Substitutions in a minibinder against QueH

The target is epoxyqueuosine reductase QueH from an Actinomycetes bacterium.

Target sequence: MKGRALLHVCCGPCAIEPVSALSGRWDLTAYYYNPNIHPLREYARRMATAKTFLQSEGVRFLSAPYDPDQYSNAIGEDTARPGRCARCYSLRLSAAACAAQELGVEAFTTTLLVSPYQDREQILEAGREASGRAGVEFLEEDFRPGYRAARQTARERGMYRQKYCGCRYSEEEAPSSTST

Starting binder sequence: NNKRYLTMDDRAELLAKEIEREVKRLREAGDNERADKLARAAKEAEANLTGDDLFEALLTILEEITQ

Structure prediction before any mutation:
């Protein structure tokens, strides 16, 4: 009998590899919680894409209310990388751990661990801290080996692929911005 | 919102409210033609669709007004 786990989902394409890697061992519930995503239409498009994919895989899909103030409050004045991203990881994984605890599942993890471009050590640190507070096991998975194949699958399926990490600061930091 | 997780109707309602805000913005800018088109499209979707179909229709409408 499989244990029950919560999978925090940041986007549809990002869920492809984690669902594949985990479904043999875990009965998954997906949890969409991304108050960092701006604007509302981007949030909604990413949510729709994730929901469609996860339902096609037979995974229960839950989405939290959209409250971007939660992100603003967590970031505060620390609006630059890497501090901004560390606070964002903590916010989302803390919420995922709390949701896992409330649902009575045994473990949680995140699709953030699929990207070779995210700060894996900061994500792991945030997951461990959230695990300690909520009393739910954080699965320290390494989904990066499947990243390339998952990207190809997303492209072949015509899934929406995002242009930035989703937050307003990263959108404003577009490649032509004033980095020094 | 008192709900822990969004229902299908909650998701559609979120977009409908955002479309209402965009209609108001367009009218305040004097662009009543686009405001009227947007309001009519949203009203027609709400009258004819439910659930996921309604959500997707409203999202498409919202995405088009940002072009």
């Amino acid at each position: 009998m499989k244990g029950r786990a919560l999978l925090h989902v940041c986007c549809g394409p990002c869920a492809i590899e984690p669902v594949s890697a985990l479904s043999g061992r875990w009965d998954l519930t997906a949890y969409y919680y991304n108050p960092n995503i701006h604007p509302l239409r981007e949030y909604a498009r990413r949510m729709a894409t994730a929901k469609t994919f996860l339902q096609s895989e037979g995974v229960r899909f839950l989405s939290a209310p959209y409250d971007p103030d939660q992100y603003s409050n967590a970031i505060g004045e620390d609006t630059a990388r890497p501090g901004r991203c560390a606070r964002c990881y903590s916010l989302r994984l803390s919420a995922a751990a709390c949701a896992a605890q409330e649902l009575g599942v045994e473990a949680f993890t995140t699709t953030l661990l699929v990207s070779p471009y995210q700060d894996r050590e900061q994500i792991l640190e945030a997951g461990r801290e959230a695990s300690g507070r909520a009393g739910v096991e954080f699965l320290e998975e390494d989904f990066r080996p499947g990243y390339r194949a998952a990207r190809q699958t997303a492209r072949e399926r015509g899934m929406y692929r995002q242009k930035y990490c989703g937050c307003r600061y990263s959108e404003e930091e577009a490649p032509s911005s004033t980095s020094t | 919102n008192n709900k822990r997780y969004l229902t299908m109707d909650d998701r559609a309602e979120l977009l409908a409210k955002e479309i209402e805000r965009e209609v108001k913005r367009l009218r305040e800018a004097g662009d009543n033609e686009r405001a009227d088109k947007l309001a009519r499209a949203a009203k027609e979707a709400e009258a004819n669709l439910t659930g996921d179909d309604l959500f997707e229709a409203l999202l498409t409408i919202l995405e088009e007004i940002t072009q």

All structures and binding outcomes here are predictions from modeled complexes, not measurements.

Trial 1. The starting binder, our first working design, receives L to H at position 14 and L to V at position 15. Which binds more tightly, variant or working design?

Prediction: The working design, by far. Binder L14 packs against target L40, and L15 grazes target A44. The variant has no reliable pose, perhaps because a polar ring and a shorter side chain together fit this patch poorly.

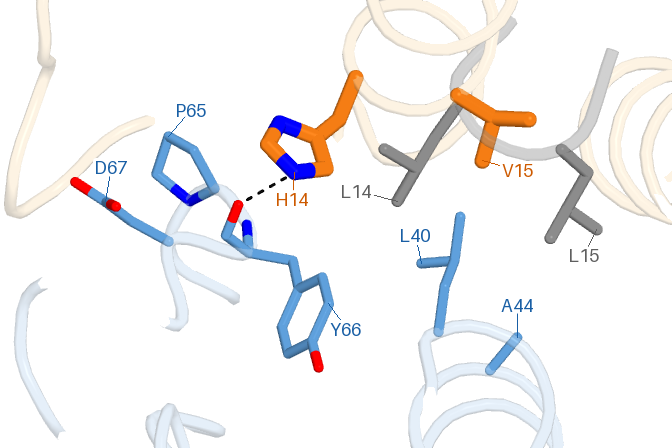
L to H at position 14 and L to V at position 15 near target L40 and A44, with old side chains gray, new ones orange and target residues blue. Here and below, any dashes link polar atoms that lie close in one sampled model; the text follows the consensus of the predictions, so the two can differ.

Trial 2. Do N to F at position 1 and L to T at position 59 weaken binding?

Prediction: Yes, greatly, leaving no dependable pose. Binder N1 has no steady contact, whereas L59, in helix 3, lies against target R41, A44 and R45. Threonine probably covers less of alanine and the arginines' hydrocarbon stems.

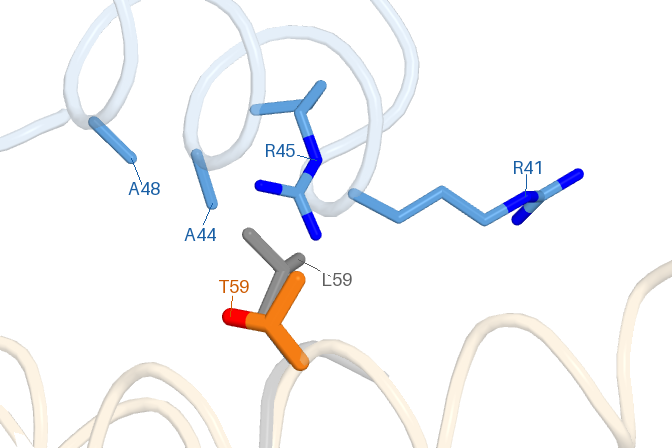
L to T at position 59, overlaid on the earlier pose, near target R41, A44 and R45.

Trial 3. How does a variant with L to E at position 14 and E to L at position 63 bind?

Prediction: Far more weakly than the working design, with no settled placement. A charge replaces the leucine beside target L40, and binder E63 gives up its salt bridge to target R45. Either could be responsible.

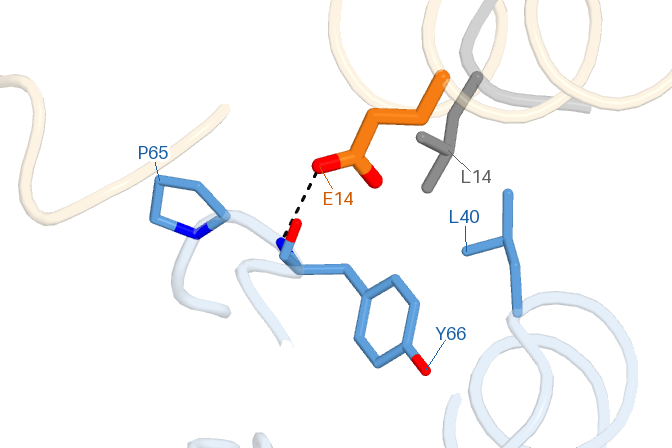
L to E at position 14 near target L40, P65 and Y66.

Trial 4. With R to A at position 4 and T to S at position 66, does the variant or the working design bind more tightly?

Prediction: Neither; they look about equivalent. Binder position 4 loses its salt bridge to target E102, suggesting that the bridge is dispensable here. Serine retains threonine's hydroxyl, and with it the hydrogen bond to target R41. The working design stays unchanged.

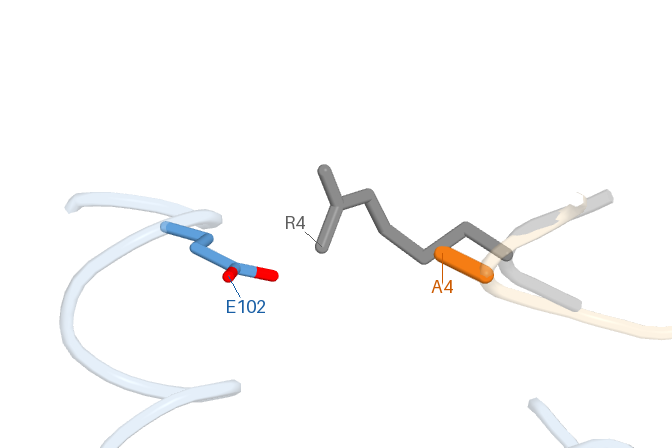
R to A at position 4 near target E102.

Trial 5. Would N to L at position 1 and Y to K at position 5 make a weaker binder?

Prediction: Yes, much weaker, and its position is unresolved. Binder Y5, in the opening loop, rests on target Y31 and L62. A flexible, charged lysine is plausibly a poor replacement for that ring, though position 1 also changes.

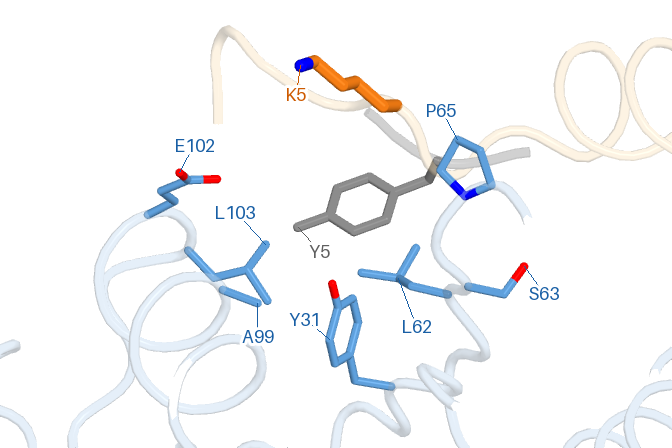
Y to K at position 5 near target Y31 and L62.

Trial 6. What happens to binding with R to K at position 4 and L to W at position 6?

Prediction: It tightens. Binder K4 keeps the salt bridge to target E102 and also packs against it. W6 retains the backbone hydrogen bond to target S63 and contact with P65, but not A64. Elsewhere, binder M8 reaches target M47, binder L14 reaches target Y66, and binder R11 leaves the like-charged target K51. These adjustments may explain the gain. Both substitutions enter the working design.

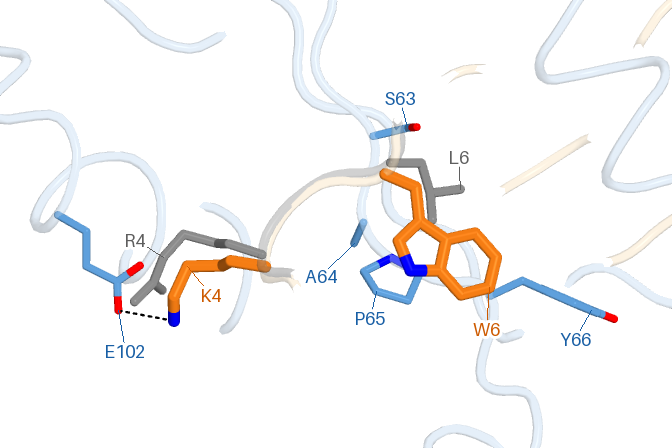
L to W at position 6 and R to K at position 4 near target S63, P65 and E102.

Trial 7. Which binds more tightly, the working design or a variant with Y to W at position 5 and L to Q at position 59?

Prediction: The working design, by a wide margin; the variant cannot be placed reliably. Tryptophan may be too bulky beside target Y31 and L62, or glutamine too polar against target A44.

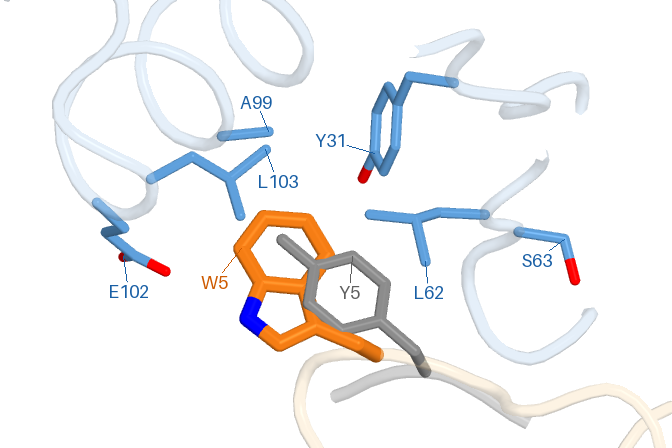
Y to W at position 5 near target Y31 and L62.

Trial 8. Is binding weaker with Y to E at position 5 and R to A at position 11?

Prediction: Yes, weaker. Binder E5 still meets target L62 but loses Y31. At binder position 11, in helix 1, alanine loses the hydrogen bond to target S63 and only brushes M47. Binder K4 also leaves target E102. New packing by binder W6 on target Y43, M47 and A64 apparently cannot compensate.

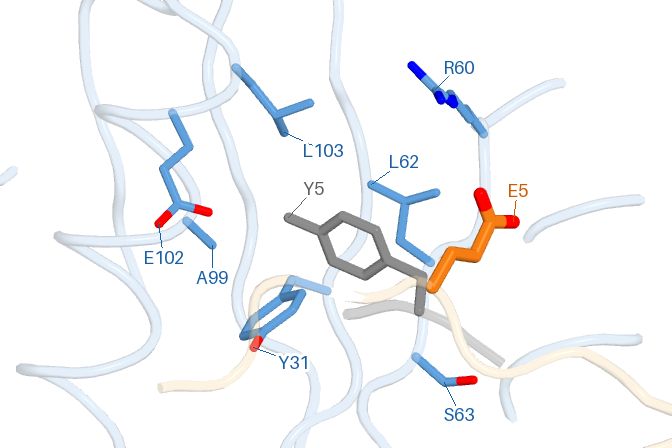
Y to E at position 5 near target Y31, L62 and E102.

Trial 9. How do L to Q at position 14 and E to R at position 44 affect binding?

Prediction: They strengthen it. Binder Q14 packs on target L40 and Y66 as leucine did, while binder position 44, in helix 2, has no steady contact before or after. Binder R11 gains packing on target Y43 and hydrogen bonds to Y43 and the A64 backbone. A neutral amide may suit this partly polar neighborhood, but the pair's effects cannot be separated. Both are carried forward.

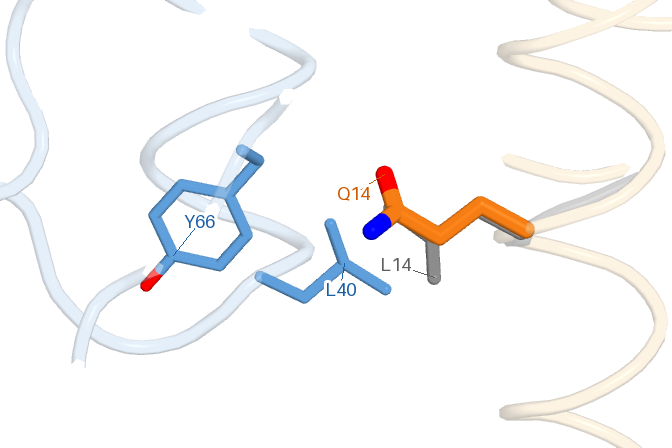
L to Q at position 14 near target L40 and Y66.

Trial 10. Given M to K at position 8 and D to L at position 52, which binds more tightly, variant or working design?

Prediction: The working design. Binder position 8 loses its packing on target M47 and K51, and position 52 its salt bridge to target K51, a lysine that may repel the new one. The binder shifts and gains contacts with target Y43, P65 and Y66, but its opening loop loses the S63 backbone bond, L62 packing and E102 salt bridge.

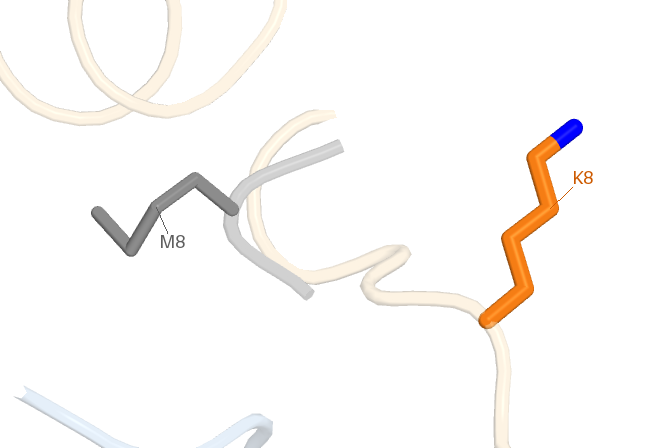
M to K at position 8, with the old binder overlaid on the new pose and no target residue near enough to draw.

Trial 11. Do E to Y at position 56 and L to N at position 59 loosen binding?

Prediction: Yes, sharply, with no trustworthy pose. Binder E56 forms a salt bridge with target R45, and L59 packs against the same arginine. Removing both the charge and the nonpolar cover probably undermines helix 3's hold.

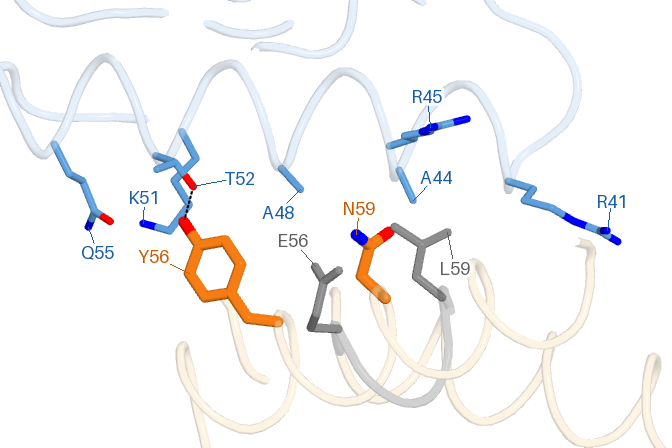
L to N at position 59 and E to Y at position 56 near target R41, A44 and R45.

Trial 12. How does binding compare after Y to S at position 5 and F to L at position 55?

Prediction: It is far weaker, and no clear pose emerges. The binder loses one ring from target Y31 and L62 and another from target A44, M47 and A48. The smaller replacements likely leave these surfaces poorly covered.

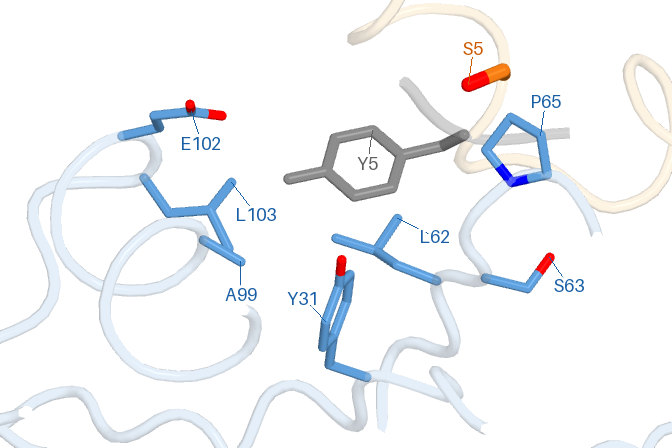
Y to S at position 5 near target Y31 and L62.

Trial 13. Which is the tighter binder, a variant with W to L at position 6 and L to A at position 59, or the working design?

Prediction: The working design, by far; the variant's placement is uncertain. Leucine at binder position 6 supported a pose earlier, so suspicion falls mainly on alanine, which is probably too short to span target R41, A44 and R45.

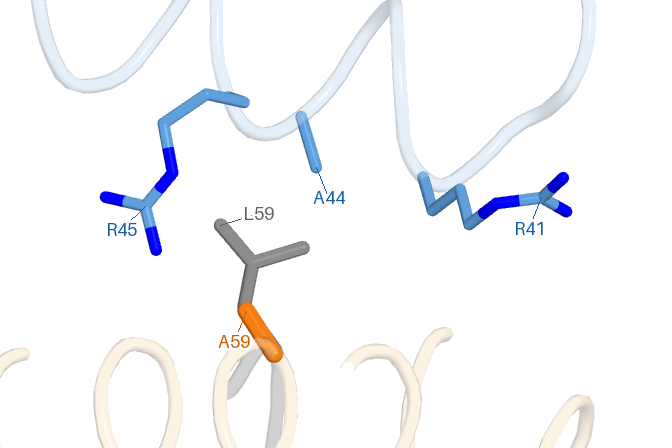
L to A at position 59, overlaid on the earlier pose, near target R41, A44 and R45.

Trial 14. Would M to L at position 8 and E to I at position 56 weaken binding?

Prediction: Yes, severely, leaving no convincing pose. Branched leucine may fit target M47 and K51 less well than flexible methionine, and isoleucine cannot form a salt bridge with target R45.

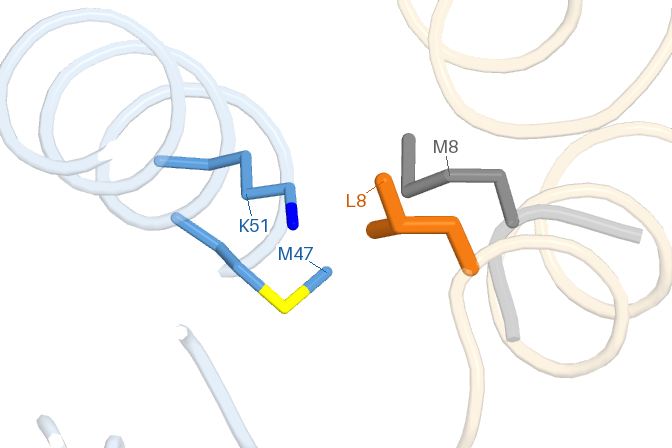
M to L at position 8 near target M47 and K51.

Trial 15. How does a variant with R to H at position 11 and L to F at position 38 bind?

Prediction: Far more tightly than the working design. Binder H11 keeps the packing on target Y43 and M47 and the hydrogen bond to S63, but loses arginine's hydrogen bonds to Y43 and A64. Binder position 38, in helix 2, makes no steady target contact either way. The contacts do not explain so large a gain; a compact ring at 11 or better internal packing at 38 might contribute. Both are kept.

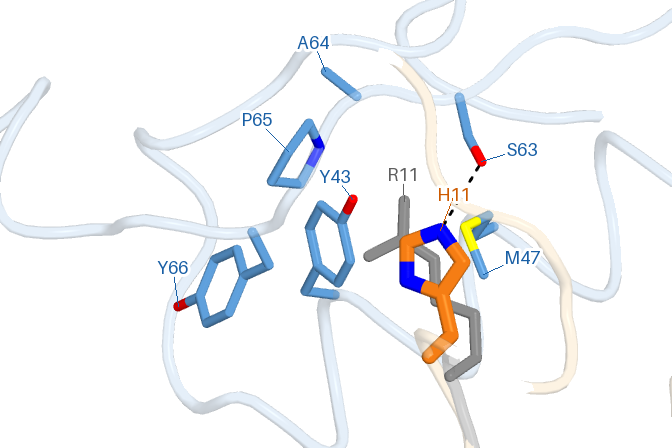
R to H at position 11 near target Y43, M47 and S63.

This last variant is the best overall, with a confidently modeled interface and far stronger predicted binding than the start.

Final binder sequence: NNKKYWTMDDHAEQLAKEIEREVKRLREAGDNERADKFARAAKRAEANLTGDDLFEALLTILEEITQ

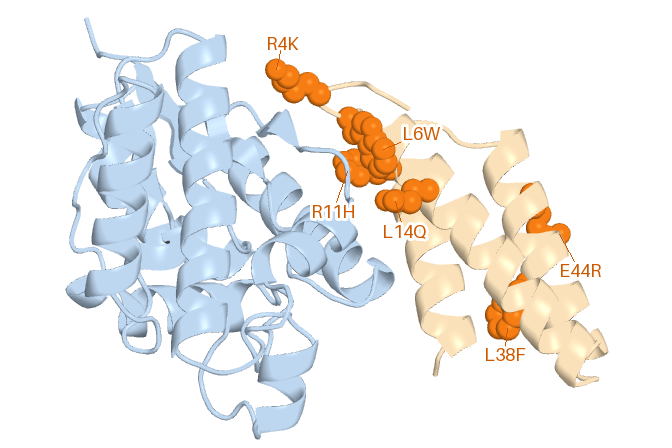
The final complex, with the target pale blue, the binder pale orange and side chains that differ from the start as orange spheres.

What does this target want? Since substitutions came in pairs, individual preferences remain inferences. In the binder's opening loop, the predictions favor Y5 against target Y31 and L62, and W6 against target P65 with its backbone bonded to S63. Binder K4 pairs with target E102, though that bridge seems optional.

In helix 1, they favor flexible, nonpolar M8 against target M47 and K51, and H11, which both packs and hydrogen bonds, beside target Y43, M47 and S63. Neutral Q14 covers target L40 and Y66 and, in the final model, bonds to the Y66 backbone.

In helix 3, they favor hydrophobic F55 and L59 around target A44, acidic D52 facing target K51, acidic E56 and E63 facing target R45, and a hydroxyl at binder position 66 for target R41. They disfavor smaller or polar residues at binder position 59, replacing Y5 or M8, and exchanging those acids for uncharged, bulky side chains.